The binder covered a mostly helical surface of the target, a DUF5071 domain-containing protein from Paenibacillus. On this surface, exposed isoleucine and leucine side chains lay beside a cluster of acidic residues, with a serine, a tyrosine and an asparagine offering further hydrogen bonds. The starting design was a minibinder of 68 residues. All structures were generated by a model, and the effects on binding were predicted from those structures, not measured.

Target sequence: MDAIDYIPQSKDDFNSIERLRQLRSEQIVPLIPQLLEWLQDQNWPIYNDIKSILIPQQLFLVKPLKQILHSNDSSWKYFILSDFLPCVDDEVLRQLQVELQMLAYSPLSIEDKLEEVDVCALELLKTRFE

Starting binder sequence: QALSEEELRRLAQKFYERIESILEVIEKGPANPKRRERFFRLFFRVMEFAEENGLDEWAERLRRLLRR

Predicted complex (target, then binder):
Amino acid sequence: MDAIDYIPQSKDDFNSIERLRQLRSEQIVPLIPQLLEWLQDQNWPIYNDIKSILIPQQLFLVKPLKQILHSNDSSWKYFILSDFLPCVDDEVLRQLQVELQMLAYSPLSIEDKLEEVDVCALELLKTRFE
Amino acid sequence: QALSEEELRRLAQKFYERIESILEVIEKGPANPKRRERFFRLFFRVMEFAEENGLDEWAERLRRLLRR
């Protein structure tokens, strides 16, 4: 399977979405890091389609999500924390607890503060971990 | 770490555009209290950032955004 045939090439590449919906989970799993890149802006036309394709991947999301949460991309972190993570299972969130605690309680860069990365992480900790 | 003047202006422009984008979604979509709450929290954080760093033109642009 050639990944380039399935990874969107533009923010409105609905043909790639149609092809992705035909794939089984084991075919989607290796694409997860590249597909998550399309969750950087909720206003992109394909954002919600990519989100719907990724949510079912469950624990296979953990490693790529950890990489994003440790990154310097504050906007990407905001959309992951505020829009994507509220939709994943509690088991997935539990595996991210250390990252969520780090984002909620540790000093943040100015850009992370402006994106409210701490507020979003704290919201998940308060609502999904009791 | 202290940011350079260039970096401060880049952040102001970036977040002004983000606030504009959120406002457009709020105006065109169904009512969503969480998006409205997010808009105001971000707006006031960015306004405070602009005022604290002497970015007066961006603070004024933000004020105008609320009026329109």

The starting binder met the target mainly through its first two helices. Its Leu3, Leu11, Phe15 and Phe49 lay against the target stretch from Ile110 to Glu115, while its Lys14, Arg18, Arg38, Arg41 and Arg45 formed salt bridges with the target's Glu111, Glu115, Glu116 and Asp118. Each mutant was made from the running best, initially this design, and compared with it.

## Mutant 1: F15H

With F15H, in the first helix, the binder was predicted to bind more weakly. Phe15 had rested against the target's Glu111, Leu114 and Glu115, whereas the histidine mutant could not be placed on the target with confidence. A phenyl ring can cover both a leucine and the nonpolar stems of neighbouring glutamates. Histidine is smaller and more polar, and probably made a poorer cover for this patch. The starting design remained the running best.

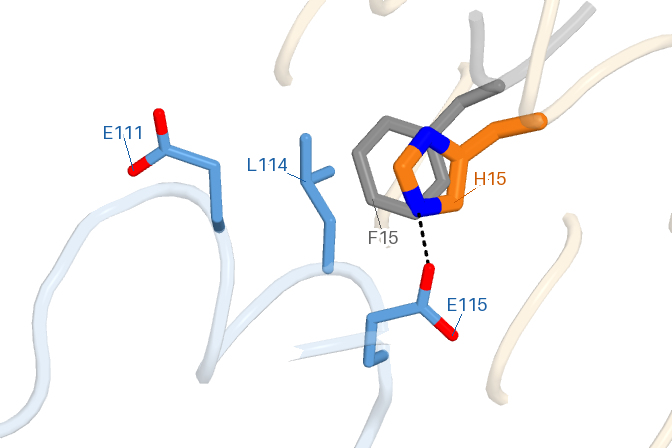
The F15H edit beside the target's Glu111, Leu114 and Glu115, with the old side chain in gray, the new one in orange and target residues in blue. Only one of the repeated predictions is pictured each time, with dashes for its possible hydrogen bonds; some don't hold up in repeat predictions, and the text doesn't count them.

## Mutant 2: I22N

The edit I22N, further along the first helix, left predicted binding about the same. Ile22 had made no consistent contact with the target, and the new asparagine formed a hydrogen bond with the target's Asn43, in a loop. Two amides pair readily, but an exposed hydrogen bond largely replaces bonds to water, which may explain the lack of benefit. The edit was not kept.

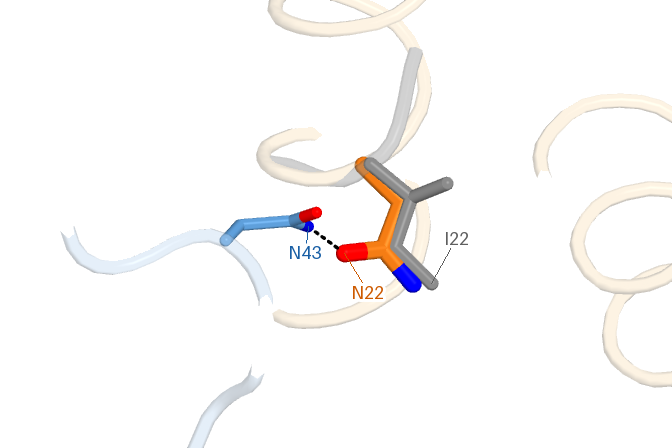
The I22N edit near the target's Asn43, with the old binder laid onto the new pose.

## Mutant 3: N32H

By the model, N32H made the binder neither more nor less likely to bind. Position 32 lay in the loop between the first two helices, and neither side chain engaged the target there. Elsewhere, the binder's Leu3 lost contact with the target's Ile110, and its Arg18 lost a hydrogen bond to the target's Ser75, without evident cost. Asn32 was retained.

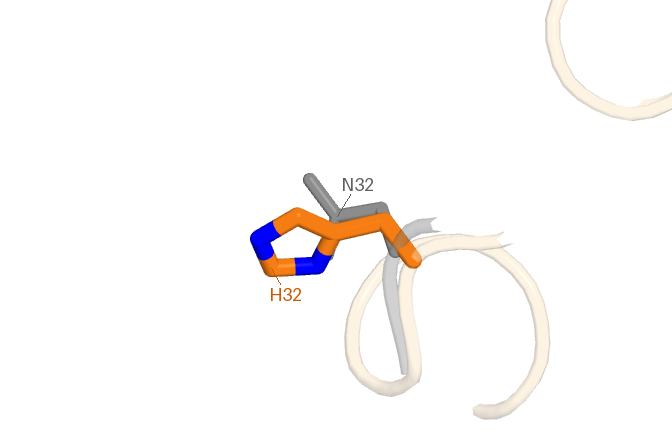
The N32H edit, with the old binder laid onto the new pose and no target residue near enough to draw.

## Mutant 4: L11I

The L11I mutant, altered in the first helix, was predicted to bind more tightly. Leucine and isoleucine both lay against the target's Glu111, so the contacts alone did not explain the gain. The two are equally large and both nonpolar, but isoleucine branches closer to the backbone, and that shape may have fitted the stem of the glutamate more closely. This mutant became the running best.

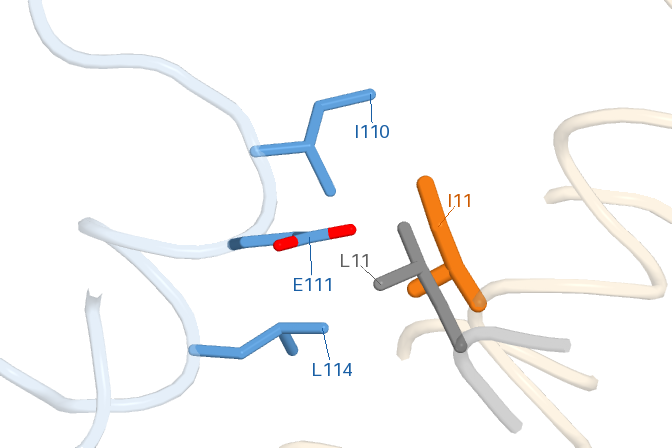
The L11I edit beside the target's Ile110, Glu111 and Leu114.

## Mutant 5: K34A

Introducing K34A near the start of the second helix made no appreciable difference to predicted binding. Lys34 had no lasting partner on the target in the running best, and alanine found none either. Removing a long, charged side chain was therefore tolerated, presumably because it contributed little to this pose. The lysine stayed.

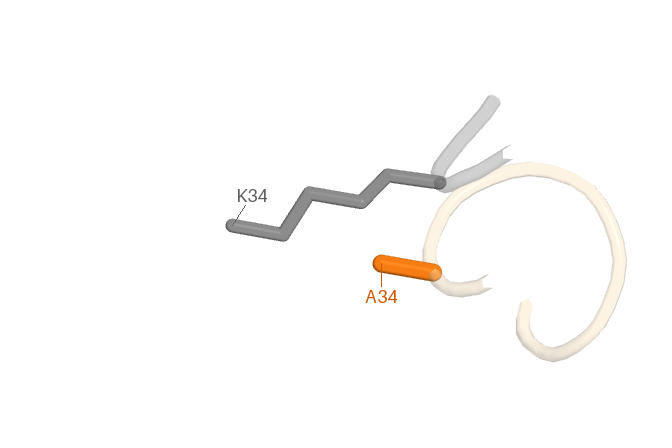
The K34A edit, with no target residue within drawing range.

## Mutant 6: Q1S

After Q1S, at the binder's amino terminus, the modelled likelihood of binding was essentially unchanged. Neither glutamine nor serine held on to the target, as is common at a chain end. The hydrogen bond from the binder's Ser21 to the target's Asn43 disappeared without apparent penalty, suggesting that it mattered little. The edit was set aside.

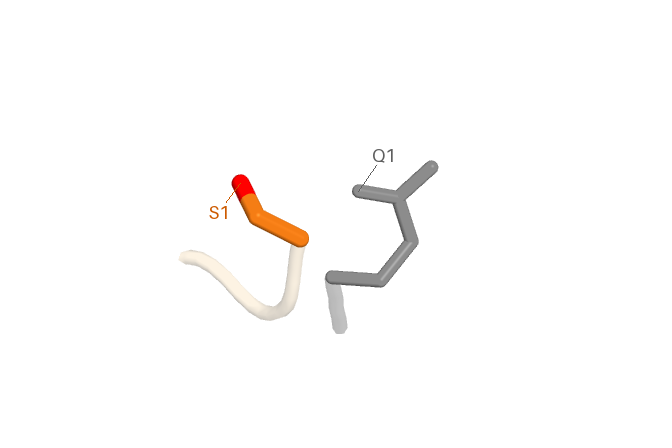
The Q1S edit, shown without target residues because none lay close by.

## Mutant 7: E27Q

The E27Q mutant was expected to bind about as tightly as the running best. This position in the first helix had no regular contact with the target before or after the edit. Removing a negative charge might in principle help against an acidic surface, but this one was probably too far from the target's carboxylates to matter. Glu27 was left in place.

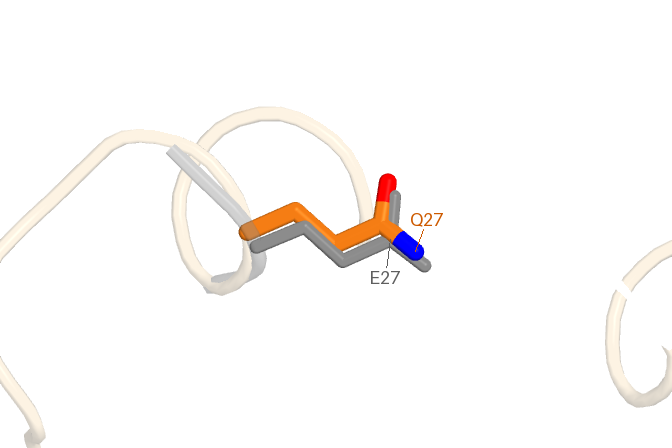
The E27Q edit, with no target residue close enough to appear.

## Mutant 8: R18K

With R18K, in the first helix, the model made the binder more likely to bind. In the running best, Arg18 had formed a hydrogen bond with the target's Ser75 and a salt bridge with Glu115, while also leaning on Phe79 and Glu115. Lysine preserved the hydrogen bond and the salt bridge but gave up that packing.

Other contacts shifted as well. The binder's Ile11 reached the target's Ile110, Lys14 settled against Glu111, and Arg35 met Asn43, while the bond from the binder's Ser21 to Asn43 was lost. A plausible reading is that the compact amine supplied the same charge with less bulk than a guanidinium group, letting the helix seat better. R18K joined L11I in the running best.

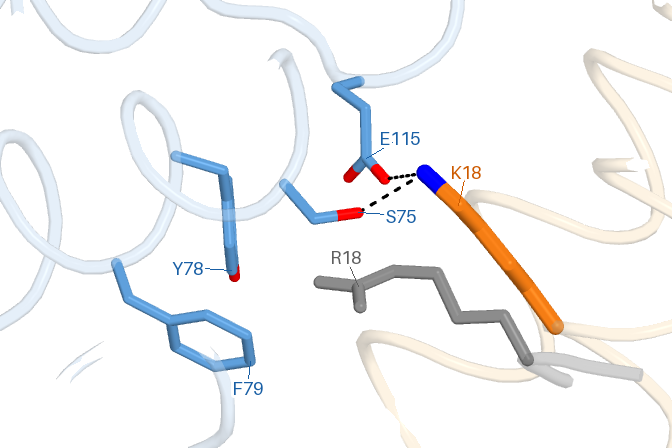
The R18K edit among the target's Ser75, Tyr78, Phe79 and Glu115.

## Mutant 9: E6A

Predicted binding held level after E6A, early in the first helix. Neither glutamate nor alanine interacted consistently with the target, although the binder's Arg35 lost its recent contact with the target's Asn43. Alanine suits a helix and removed another negative charge, yet neither property brought a discernible advantage here. The edit was not carried forward.

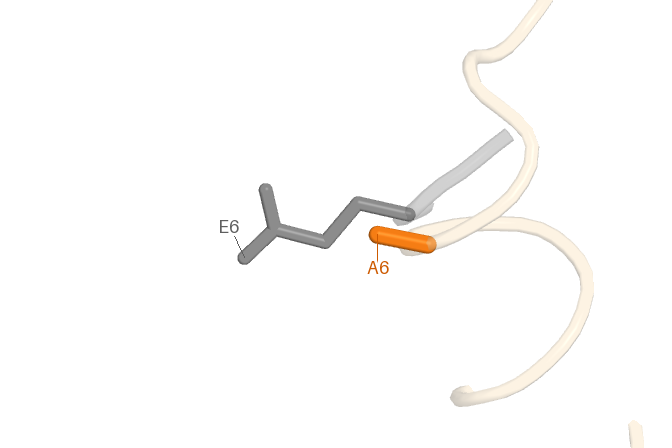
The E6A edit, with no target residue near enough to be included.

## Mutant 10: I11H

The I11H mutant was predicted to bind far more weakly. Ile11 had been nestled against the target's Ile110 and Glu111, and with histidine the model found no reliable arrangement of the complex. A flat, polar ring was probably a poor substitute for an aliphatic group against this surface, despite the nearby carboxylate. Together with L11I, this suggested that the position needed a nonpolar side chain and was sensitive to its shape. Ile11 was retained.

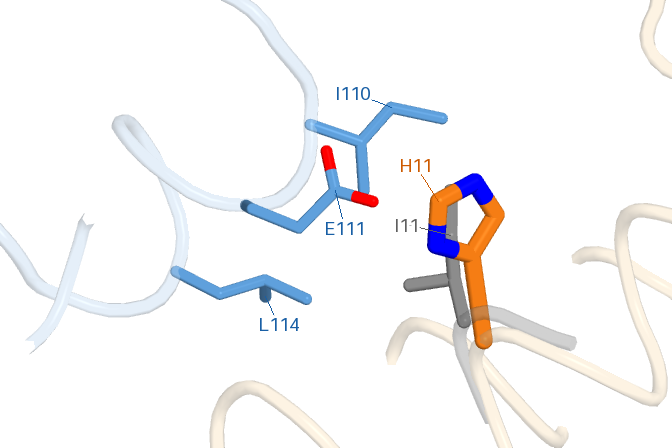
The I11H edit next to the target's Ile110, Glu111 and Leu114.

## Mutant 11: R45M

R45M, in the second helix, gave a binder that was predicted to bind more tightly. Arg45 had formed a hydrogen bond with the backbone of the target's Lys113 and a salt bridge with Glu116, while lying along Leu114 and Glu116. Methionine kept only the packing against Leu114 and Glu116. In addition, the binder's Arg41 lost its hydrogen bond to the target's Tyr78 and its packing against Glu116, and the binder's Arg35 lost touch with the target's Asn43.

The prediction thus improved even as polar contacts were given up. The useful part of the arginine may have been its nonpolar stem, which methionine could mimic beside Leu114 without the cost of stripping water from a charged group. The running best now carried L11I+R18K+R45M.

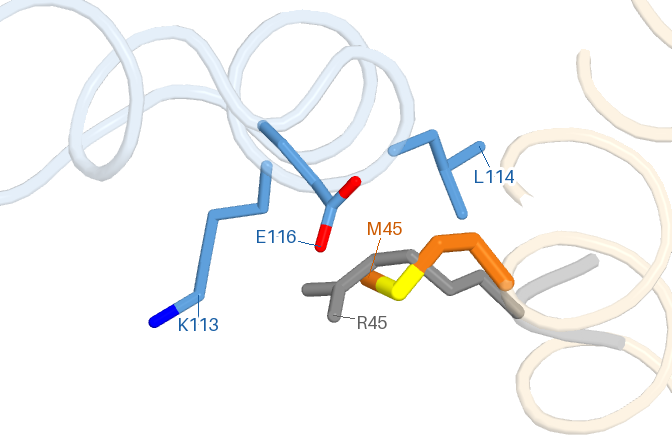
The R45M edit alongside the target's Lys113, Leu114 and Glu116.

## Mutant 12: N32H

When N32H was made on this newer background, the binder was again about as likely to bind, by the model. The loop residue stayed clear of the target as either asparagine or histidine. The agreement between the two backgrounds suggested that this exchange had little bearing on the interface, and it was not adopted.

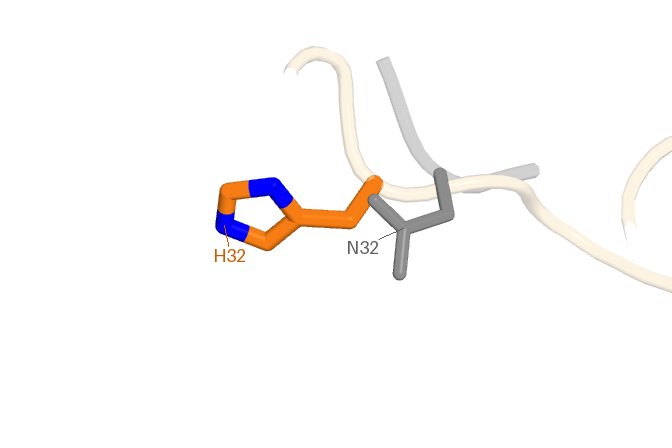
The N32H edit on the newer background, with no target residue in drawing range.

## Mutant 13: N53S

N53S, in the second helix, left the binder far less likely to bind, according to the model. Neither asparagine nor serine made a sustained contact with the target. The losses appeared elsewhere: the binder's Lys14 no longer lay against the target's Glu111, nor its Arg38 against the target's Phe79. These changes did not readily explain so large an effect. Asn53 may have helped to hold the binder's helices in position, although this was conjecture. The running best was unchanged.

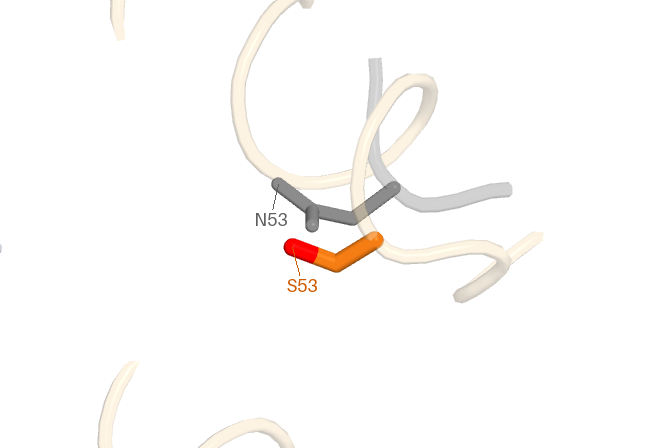
The N53S edit, with no target residue lying close enough to draw.

## Mutant 14: L3Y

For L3Y, in the amino-terminal loop, the model predicted no real change in binding. Tyrosine leaned on the target's Ile110 just as leucine had. The position apparently had room for either an aliphatic or an aromatic group, but the larger ring and its hydroxyl gained no new partner. Leu3 was kept.

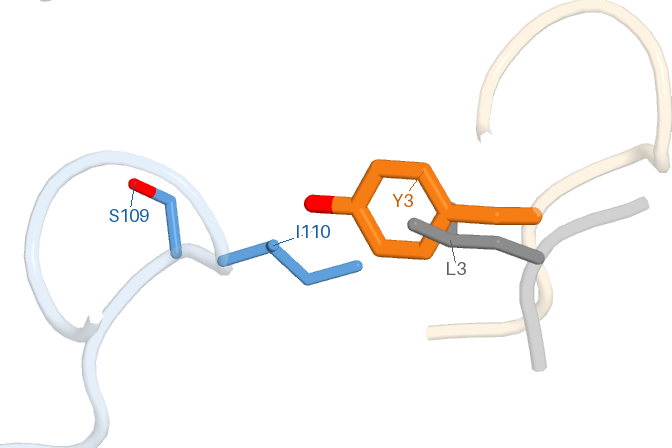
The L3Y edit near the target's Ser109 and Ile110.

## Mutant 15: A59V

The A59V mutant, altered in the third helix, roughly matched the running best in predicted binding. Neither alanine nor valine engaged the target, which was held through other parts of the binder. The added bulk seemed to be accommodated without benefit, and the edit was dropped.

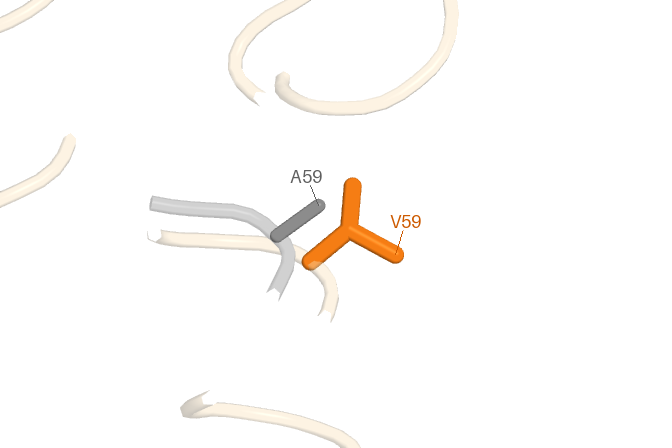
The A59V edit, with no target residue nearby to show.

## Mutant 16: K18M

With K18M, the binder was predicted to bind far more weakly. Lys18 had donated a hydrogen bond to the target's Ser75 and paired with Glu115, and the methionine mutant yielded no trustworthy pose. Methionine has a similar reach but no charge and no side-chain donor. Since arginine and lysine had both made these interactions, a positively charged tip was probably what this position required. The contrast with R45M showed that replacing a basic residue with methionine could have opposite predicted effects in different surroundings. Lys18 remained.

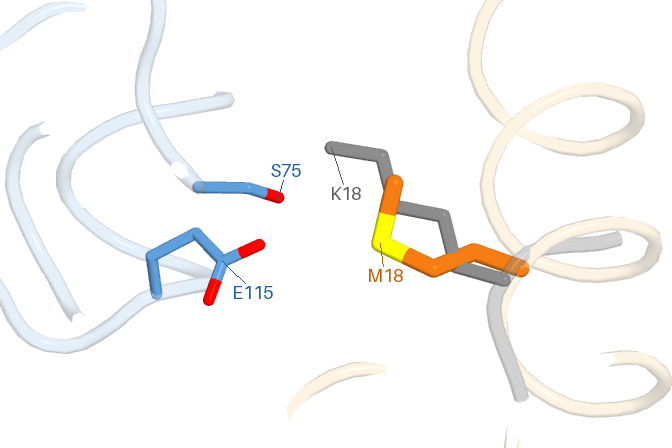
The K18M edit near the target's Ser75 and Glu115, with the mutant laid onto the earlier design's pose.

## The final design and the target's preferences

The best design overall was L11I+R18K+R45M. It was predicted to bind far more tightly than the starting design, and its interface was modelled with confidence.

Final binder sequence: QALSEEELRRIAQKFYEKIESILEVIEKGPANPKRRERFFRLFFMVMEFAEENGLDEWAERLRRLLRR

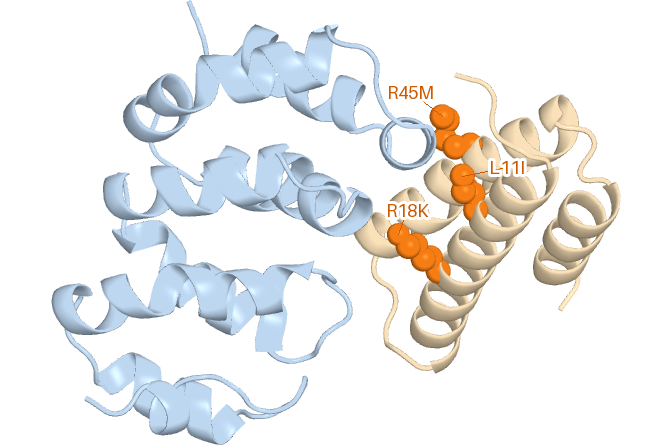
The whole final complex, with the target in pale blue, the binder in pale orange and the side chains that differ from the start as orange spheres.

The predictions favored nonpolar cover over the target's Ile110 and Leu114 and the stems of the adjoining glutamates. On the binder, this meant isoleucine at position 11, phenylalanine at 15 and methionine at 45, supported by Val46 and Phe49, which were never varied. Position 3 accepted leucine or tyrosine.

Beside this patch, the predictions favored positive charge, most clearly at binder position 18, where lysine was preferred to arginine opposite the target's Ser75 and Glu115. The binder's Lys14, Arg38 and Arg41 paired with the target's Glu111, Glu115 and Glu116 respectively, although none was tested by an edit. Its Lys34 reached the target's Asp83 in the final model, but had been dispensable on an earlier background.

The substitutions to avoid, by the model, were histidine at positions 11 and 15, uncharged methionine at 18, and serine in place of Asn53, even though that residue lay outside the contact surface. The other edits away from the interface, and an added hydrogen bond to the target's Asn43, offered no predicted gain. Overall, the predictions favored well-fitted nonpolar side chains over Ile110 and Leu114, with a lysine placed between Ser75 and Glu115.